User: Which surface of this hotdog fold thioesterase from Erythrobacteraceae does the minibinder cover?

Target: MGLRMLDQHMNYRDMAHGGVLSTFADVAMSWQVHASEDPPLPVSTITLAVNFLAPARLGDWLVADMRIDRLGKRVAYCSGHILRGEEVLATATASFAVIRRI

Starting binder: SVRIELSVPAQKRQLREAEREVREYDGNEEIIEEIEAMLREIERIEEEGEEDSEEGLWTLVRALALAFRVKSRVAAARRRRHH

Predicted complex (target, then binder):
């Protein structure tokens, strides 16, 4: 059923907007970095890249499963997946400016 | 790695935890009202059966983002108390 359709327009209305998934990934990875130290690290996104591998439908139970790939003094790098059960719906990578008070 | 679920129960729980933390460590009433307004929006969407709509998904993502922002503010307030 994918996309395309048209009146399928129904199929488009049943699919989650890519912006929703991208924002979800961004916040989930930001939270991961923020919570990685005590006290928590303030962060802001530098880059975000998301690949949509399979359609996410409205009503899916979505989970963001994210990891920190590198935590530097000024920049953190993260990656991970948006999942429905065991199926990977999207992959994401991001970099964040980390703000450390001296 | 950390897993974050996008669902009505998950976002309500995160917001309620954030609200308790604000009341304990910050006390900022504007933040508390922002949290309560978001909770009311989630409850409206749940009552109307719209949690699976695009508007519902955006609301849940906004709720997650708000919970994150609040947690960041509370962390700063706790550092001031701890010195």
């Amino acid at each position: 059923m994918g996309l395309r359709m048209l009146d399928q327009h129904m199929n488009y209305r049943d699919m989650a907007h890519g912006g929703v998934l991208s924002t979800f990934a961004d916040v989930a990875m930001s939270w991961q970095v923020h919570a990685s130290e005590d006290p928590p690290l303030p962060v802001s996104t530098i880059t975000l890249a998301v690949n949509f591998l399979a359609p996410a439908r409205l009503g899916d139970w979505l989970v963001a499963d994210m990891r920190i790939d590198r935590l530097g003094k000024r920049v953190a790098y993260c990656s991970g997946h948006i999942l429905r059960g065991e199926e990977v719906l999207a992959t994401a990578t991001a970099s964040f400016a980390v703000i450390r008070r001296i | 790695s950390v897993r974050i679920e996008l669902s009505v129960p998950a976002q309500k729980r995160q917001l309620r935890e954030a609200e308790r933390e604000v009341r304990e460590y910050d006390g900022n009433e504007e933040i508390i009202e922002e949290i309560e307004a978001m909770l009311r929006e989630i409850e409206r969407i749940e009552e109307e059966g719209e949690e699976d709509s695009e508007e519902g998904l955006w609301t849940l993502v906004r709720a997650l983002a708000l919970a994150f922002r609040v947690k960041s503010r509370v962390a700063a307030a706790r550092r001031r108390r701890h010195h």

Advisor: It covers a target helix bearing Phe24, Val27, Trp31 and His34, plus the strand around Ala64. The binder's first strand pairs with that strand, and its third helix lies along the target helix. All structures and binding effects here are computed, with nothing measured.

User: Binder Leu6 packs on target Phe24 and Leu62. Does glutamine in place of Leu6 disrupt association?

Advisor: Yes, severely, in the prediction. No reliable pose emerges, probably because a polar amide suits this greasy patch poorly.

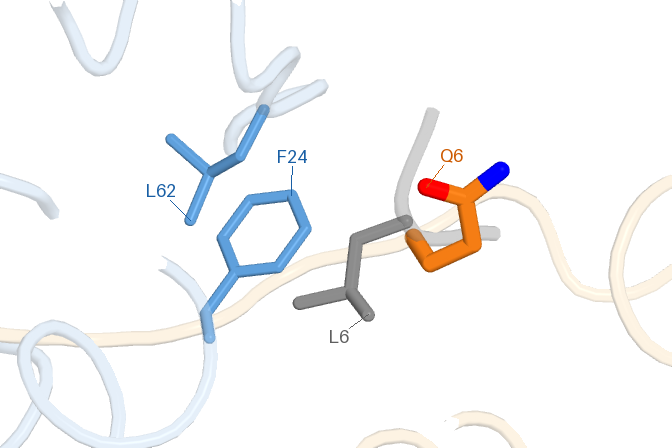
Glutamine in place of Leu6, overlaid on the earlier pose by target Phe24 and Leu62, with the old side chain gray, the new orange and target residues blue. These views use one predicted model apiece and draw its polar contacts as dashes; a bond that most other predictions lack is treated as absent in the text.

User: Is methionine in place of Val61, which sits against target Thr23 and Phe24, worth it?

Advisor: Probably not; predicted binding falls sharply. The placement becomes uncertain, suggesting too little room for a longer side chain.

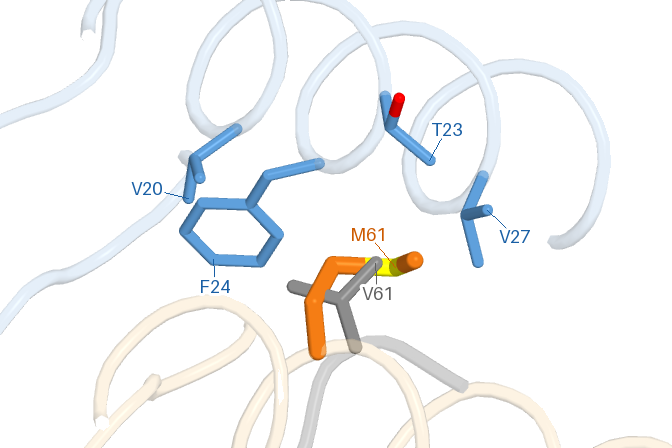
Methionine in place of Val61, near target Thr23 and Phe24.

User: What happens to affinity with asparagine in place of Ser1, tyrosine of Leu6, leucine of Glu54 and valine of Phe68? Ser1 hydrogen-bonds to target Asp65, Glu54 grazes His17, and Phe68 covers Ser30, Trp31 and His34.

Advisor: Predicted affinity plunges, with no dependable pose. Crowding at position 6 or lost coverage at 68 could contribute.

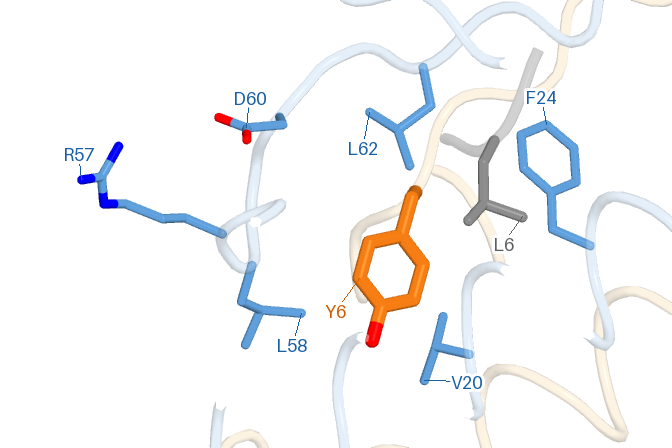
Tyrosine in place of Leu6, near target Phe24 and Leu62.

User: Glu5 rests on target Trp61. Does serine in place of Glu5 disrupt association?

Advisor: No, predicted association is essentially unaffected. Serine only brushes Trp61 and its neighbours, so the glutamate seems dispensable. The baseline, the best design so far, is unchanged.

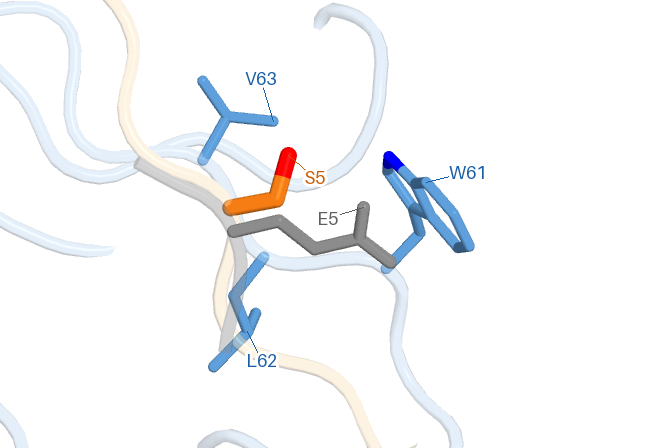
Serine in place of Glu5, beside target Trp61 and Val63.

User: Is it worth putting methionine in place of Leu6, lysine of Leu64, glutamate of Ala65 and valine of Phe68? Leu64 contacts target Phe24, Val27 and Trp31; Ala65 skims Val27.

Advisor: Probably not; a large loss of binding is predicted. No convincing complex forms, plausibly because charges land on a hydrophobic face.

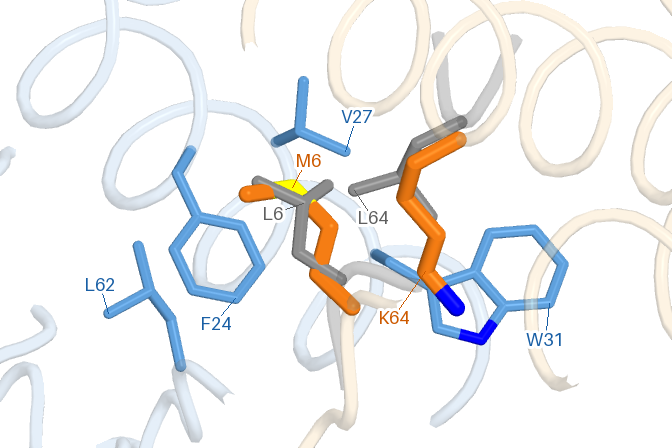
Methionine in place of Leu6 and lysine of Leu64, near target Phe24 and Trp31.

User: What does histidine in place of Phe68, over target Trp31 and His34, do to affinity?

Advisor: Modelled affinity falls. Histidine keeps those contacts and hydrogen-bonds to target Ser30, but apparently that cannot replace a larger, nonpolar ring.

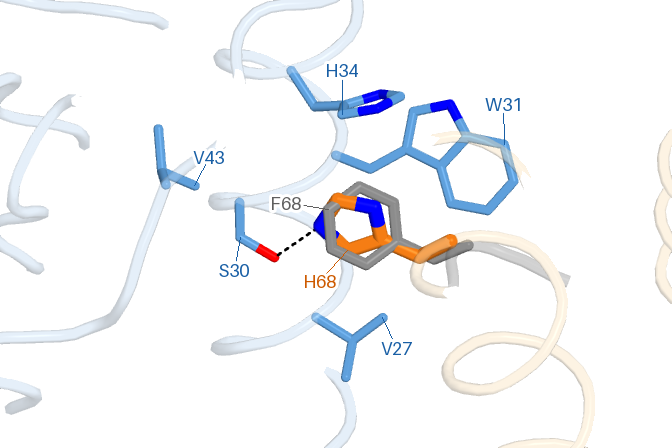
Histidine in place of Phe68, by target Ser30, Trp31 and His34.

User: Do leucine in place of Glu5, glutamate of Leu6 and arginine of Phe68, facing target Trp61, Phe24 and Trp31 respectively, disrupt association?

Advisor: Yes, heavily, by prediction. The binder finds no clear pose, perhaps because two hydrophobic contacts become charged.

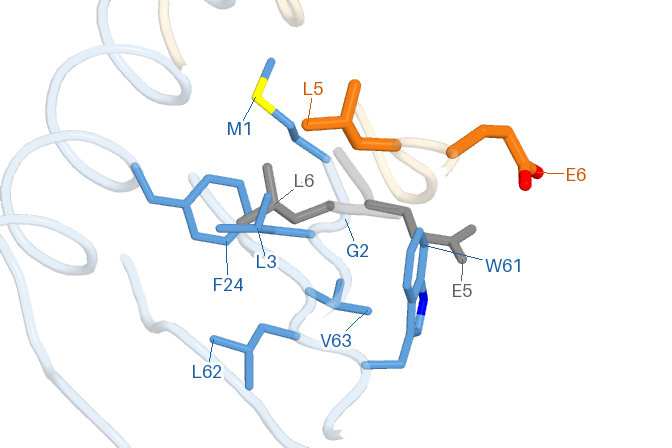
Leucine in place of Glu5 and glutamate of Leu6, near target Phe24 and Trp61.

User: Consider tyrosine in place of Ser1, asparagine of Val2, tyrosine of Leu6 and isoleucine of Arg79. Val2 touches target Gln32 and pairs with Met66; Arg79 meets Pro39. Worthwhile?

Advisor: Probably not; expected binding drops steeply. There is no trustworthy pose. Three substitutions could disturb strand pairing, but none is isolated.

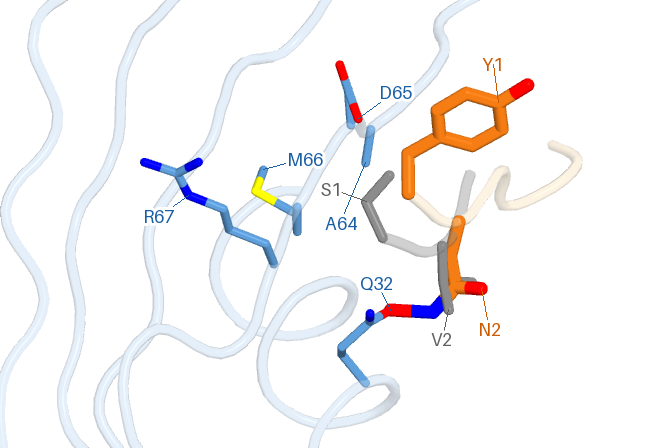
Asparagine in place of Val2 and tyrosine of Ser1, near target Gln32 and Met66.

User: How does affinity respond to methionine in place of Val2, arginine of Gln14, glycine of Asp52 and glutamine of Lys71? Gln14 has no stable contact, Asp52 touches target Gly59, and Lys71 lies on Trp31.

Advisor: Computed affinity falls greatly. The binder shifts pose, Gly52 grazing target Gln8 and His9 while the other three lack lasting contacts. Losing the packing on Trp31 may contribute.

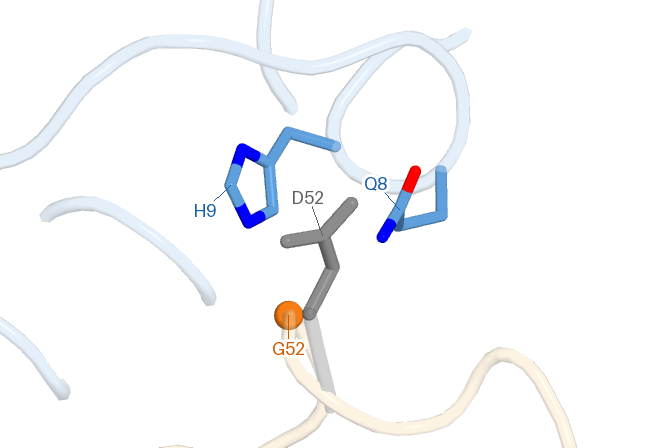
Glycine in place of Asp52, with the old binder overlaid on the new pose near target Gln8 and His9.

User: Ser72 hydrogen-bonds to target His34. Does valine in place of Ser72 disrupt association?

Advisor: No, predicted association is strongly promoted, making this the baseline. Valine packs on His34, and binder Phe68 reaches target Val27. Nonpolar packing seems worth more here than the hydrogen bond.

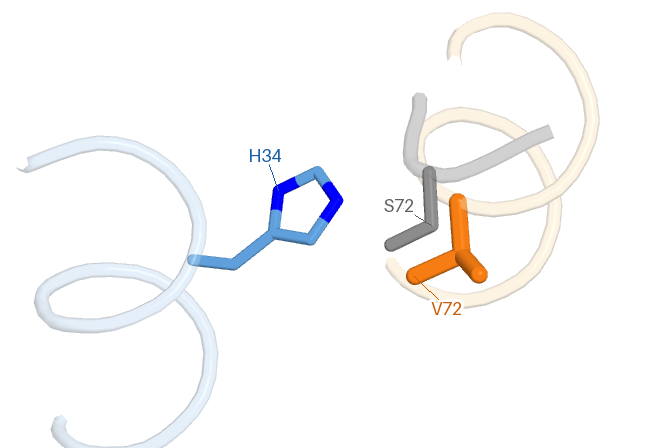
Valine in place of Ser72, against target His34.

User: Is asparagine in place of Val2 worthwhile with tryptophan of both Ile4 and Leu57, and serine of Phe68? Ile4 contacts target Ala28, and Leu57 now contacts Val20.

Advisor: Probably not; predicted binding is far weaker. The pose is unresolved; tryptophans may crowd the interface while serine leaves a gap.

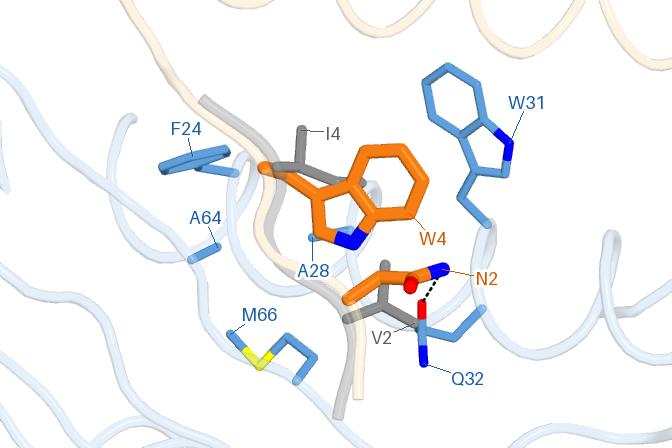
Tryptophan in place of Ile4 and asparagine of Val2, near target Ala28 and Met66.

User: Leu60 makes no consistent target contact. What happens to affinity with phenylalanine in place of Leu60?

Advisor: It drops sharply in the model, leaving no reliable pose. The contacts don't explain this; the binder's own packing might suffer.

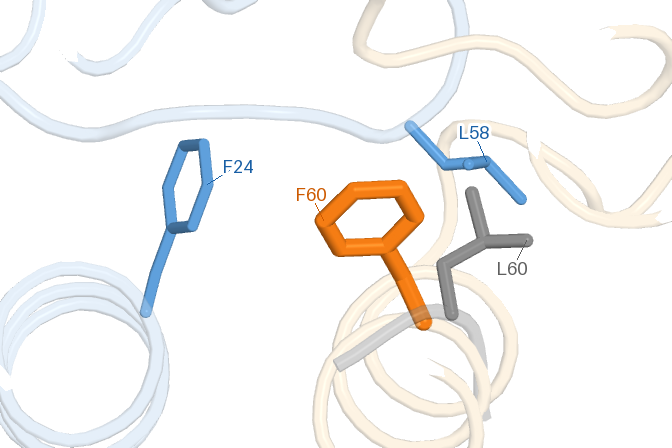
Phenylalanine in place of Leu60, overlaid on the earlier pose near target Phe24 and Leu58.

User: Does tryptophan in place of both Glu5 and Lys71, on target Trp61 and Trp31, disrupt association alongside histidine in place of Phe68?

Advisor: Yes, predicted association weakens. Binder Trp5 meets target Val63 and Trp71 spreads to Pro40, but His68 loses Val27. Histidine is a suspect, given its effect alone.

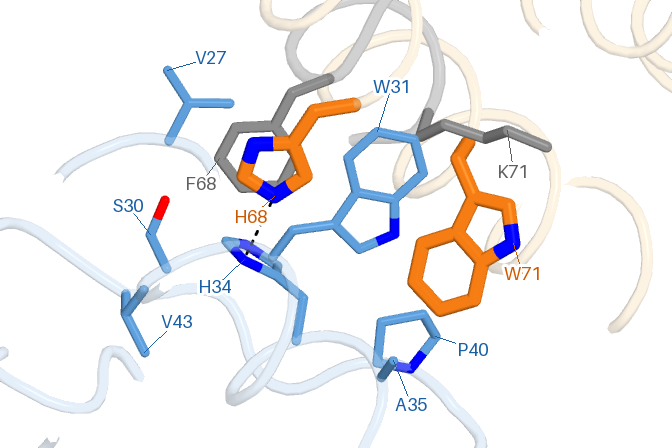
Histidine in place of Phe68 and tryptophan of Lys71, near target Trp31 and His34.

User: What about alanine in place of Ile4, aspartate of Glu54, valine of Ala65 and phenylalanine of Val72? These currently meet target Ala28, Ala16, Val27 and His34. Worth trying?

Advisor: Probably not; binding is predicted to fall. Ala4 trades Ala28 for Phe24, Asp54 hydrogen-bonds to His17, Val65 packs on Val27, and Phe72 reaches Trp31. Yet binder Leu64 and Ala67 leave target Trp31, suggesting a displaced helix.

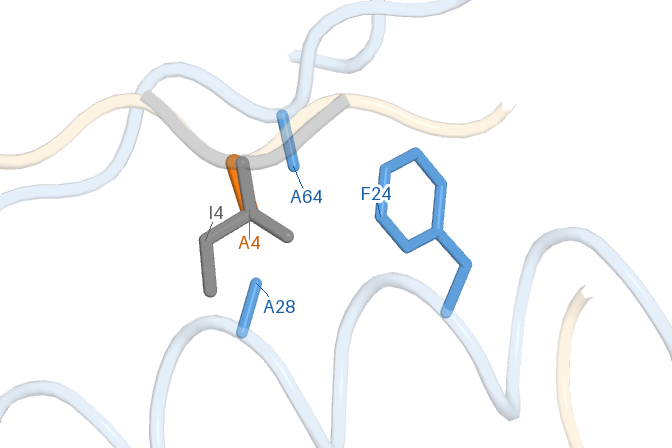
Alanine in place of Ile4, near target Phe24 and Ala28.

User: How does affinity change with asparagine in place of both Ser1 and Arg3, glutamate of Leu57 and valine of Ala75? Arg3 forms a salt bridge with target Asp65; Ala75 touches Pro40.

Advisor: Predicted affinity collapses, and no pose is credible. Losing the salt bridge or putting charge beside target Val20 might be responsible.

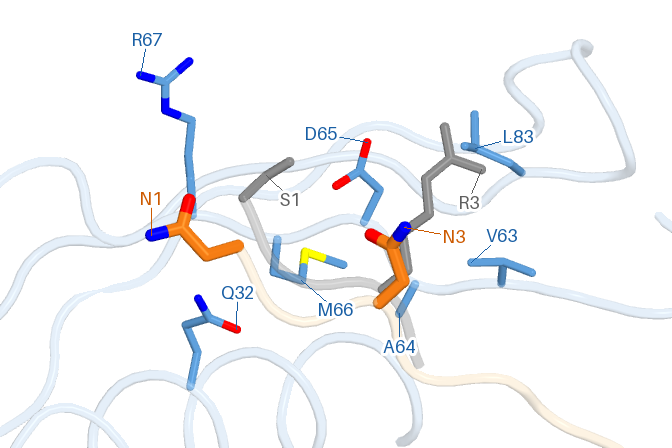
Asparagine in place of Arg3 and Ser1, near target Asp65 and Arg67.

User: Does tryptophan in place of both Val2 and Phe68, by target Gln32 and Trp31, disrupt association together with leucine in place of Gly56, which lacks target contacts?

Advisor: Yes, a major disruption is predicted. Binder Trp2 adds target Trp31 and Trp68 adds Val43, but binder Val61 loses Phe24. The bulk may unseat the helix.

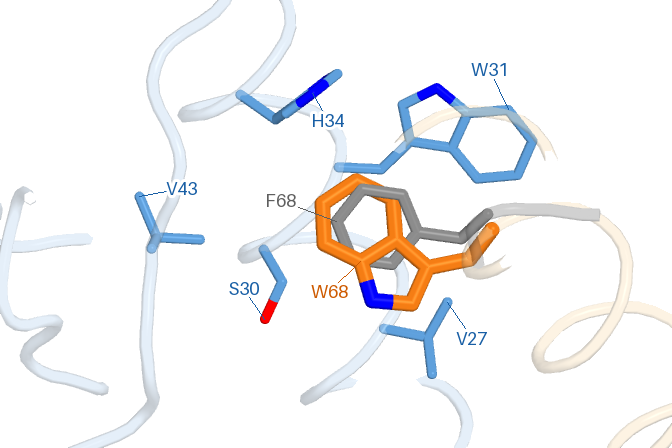
Tryptophan in place of Phe68, near target Trp31 and Val43.

User: Is it worth combining methionine in place of Val2, arginine of Gln14, glycine of Asp52 and phenylalanine of Lys71? Val2 touches target Gln32, Gln14 nothing steadily, Asp52 barely Leu58, and Lys71 Trp31.

Advisor: Probably, yes. A gain in binding is predicted, and this becomes the baseline. Met2 keeps its strand pairing, Gly52 stays peripheral, and Arg14 and Phe71 pack on target Trp31. An aromatic partner plausibly suits Trp31, but the similar variant with Gln71 also lacked Val72, so phenylalanine's share is uncertain.

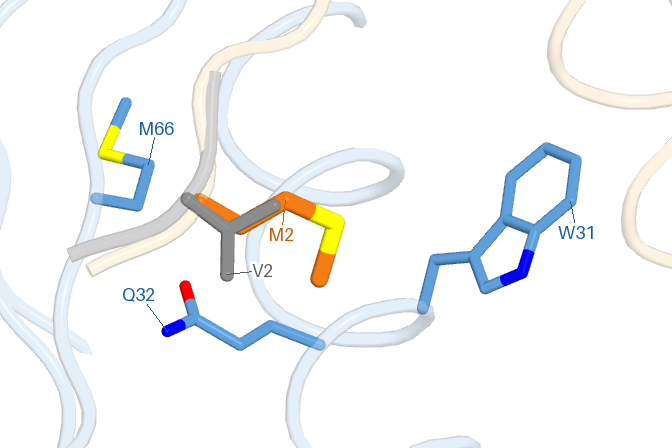
Methionine in place of Val2, near target Gln32 and Met66.

User: What happens to affinity with glycine in place of Ser1, leucine of Ile4, proline of Ala65 and valine of Phe71? Their target partners include Asp65, Phe24, Val27 and Trp31, respectively.

Advisor: Modelled affinity falls steeply. Gly1 loses its hydrogen bond, Leu4 leaves Phe24, and Val71 leaves Trp31. Pro65 packs on Val27 but may distort the helix, as binder Phe68 and Val72 also shed contacts.

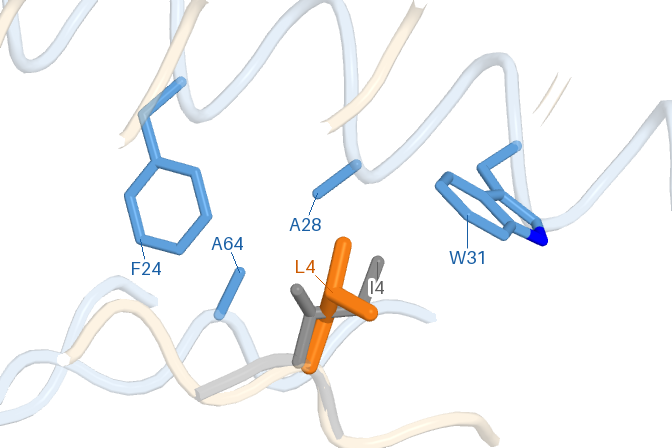
Leucine in place of Ile4, near target Phe24 and Ala28.

User: Val8, Glu43 and Glu48 have no persistent target contacts. Does proline in place of Val8, with arginine in place of both glutamates, disrupt association?

Advisor: No, predicted association is promoted, giving a new baseline. Pro8 packs on target Trp61, though binder Ser1 loses its hydrogen bond. Proline may steady the start of the first helix; the arginines make no steady contact, but could matter through charge.

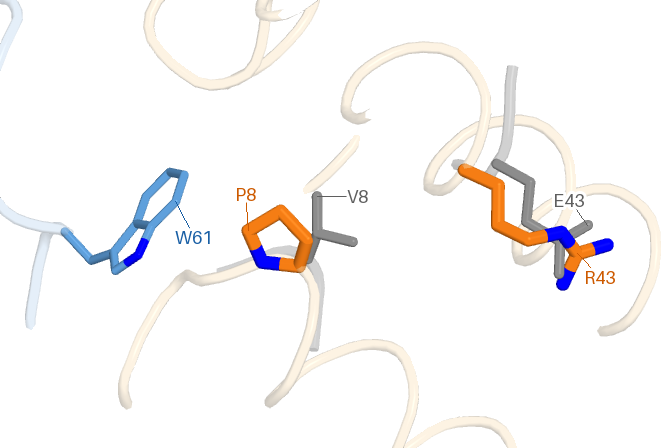
Proline in place of Val8 and arginine of Glu43, with target Trp61.

User: Which design is best overall, and what does this target want?

Advisor: That last variant, predicted to bind far better than the start, with a confidently modelled interface.

Final binder: SMRIELSPPAQKRRLREAEREVREYDGNEEIIEEIEAMLREIRRIEERGEEGSEEGLWTLVRALALAFRVFVRVAAARRRRHH

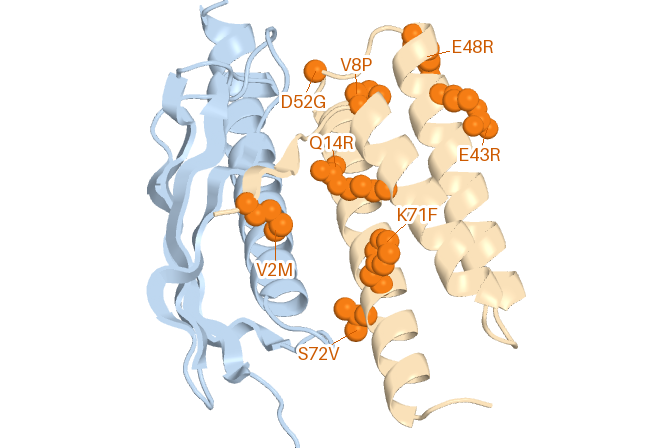
The final complex, target pale blue and binder pale orange, with side chains that differ from the start as orange spheres.

The predictions favor a paired strand beside a snug hydrophobic helix. Along the binder's strand, they keep Ile4 and Leu6 against target Phe24, and Arg3 opposite target Asp65. On its helix, they favor compact Val61, nonpolar Leu64, Phe68 across target Trp31 and His34, and valine over serine at 72. Phe71 on target Trp31 and Pro8 on target Trp61 belong to favored combinations, without individual proof.

They argue against polar side chains at 6 or 68, extra bulk at 60 or 61 and, less certainly, charge or proline at 64 and 65. An added hydrogen bond or larger ring does not by itself improve predicted binding.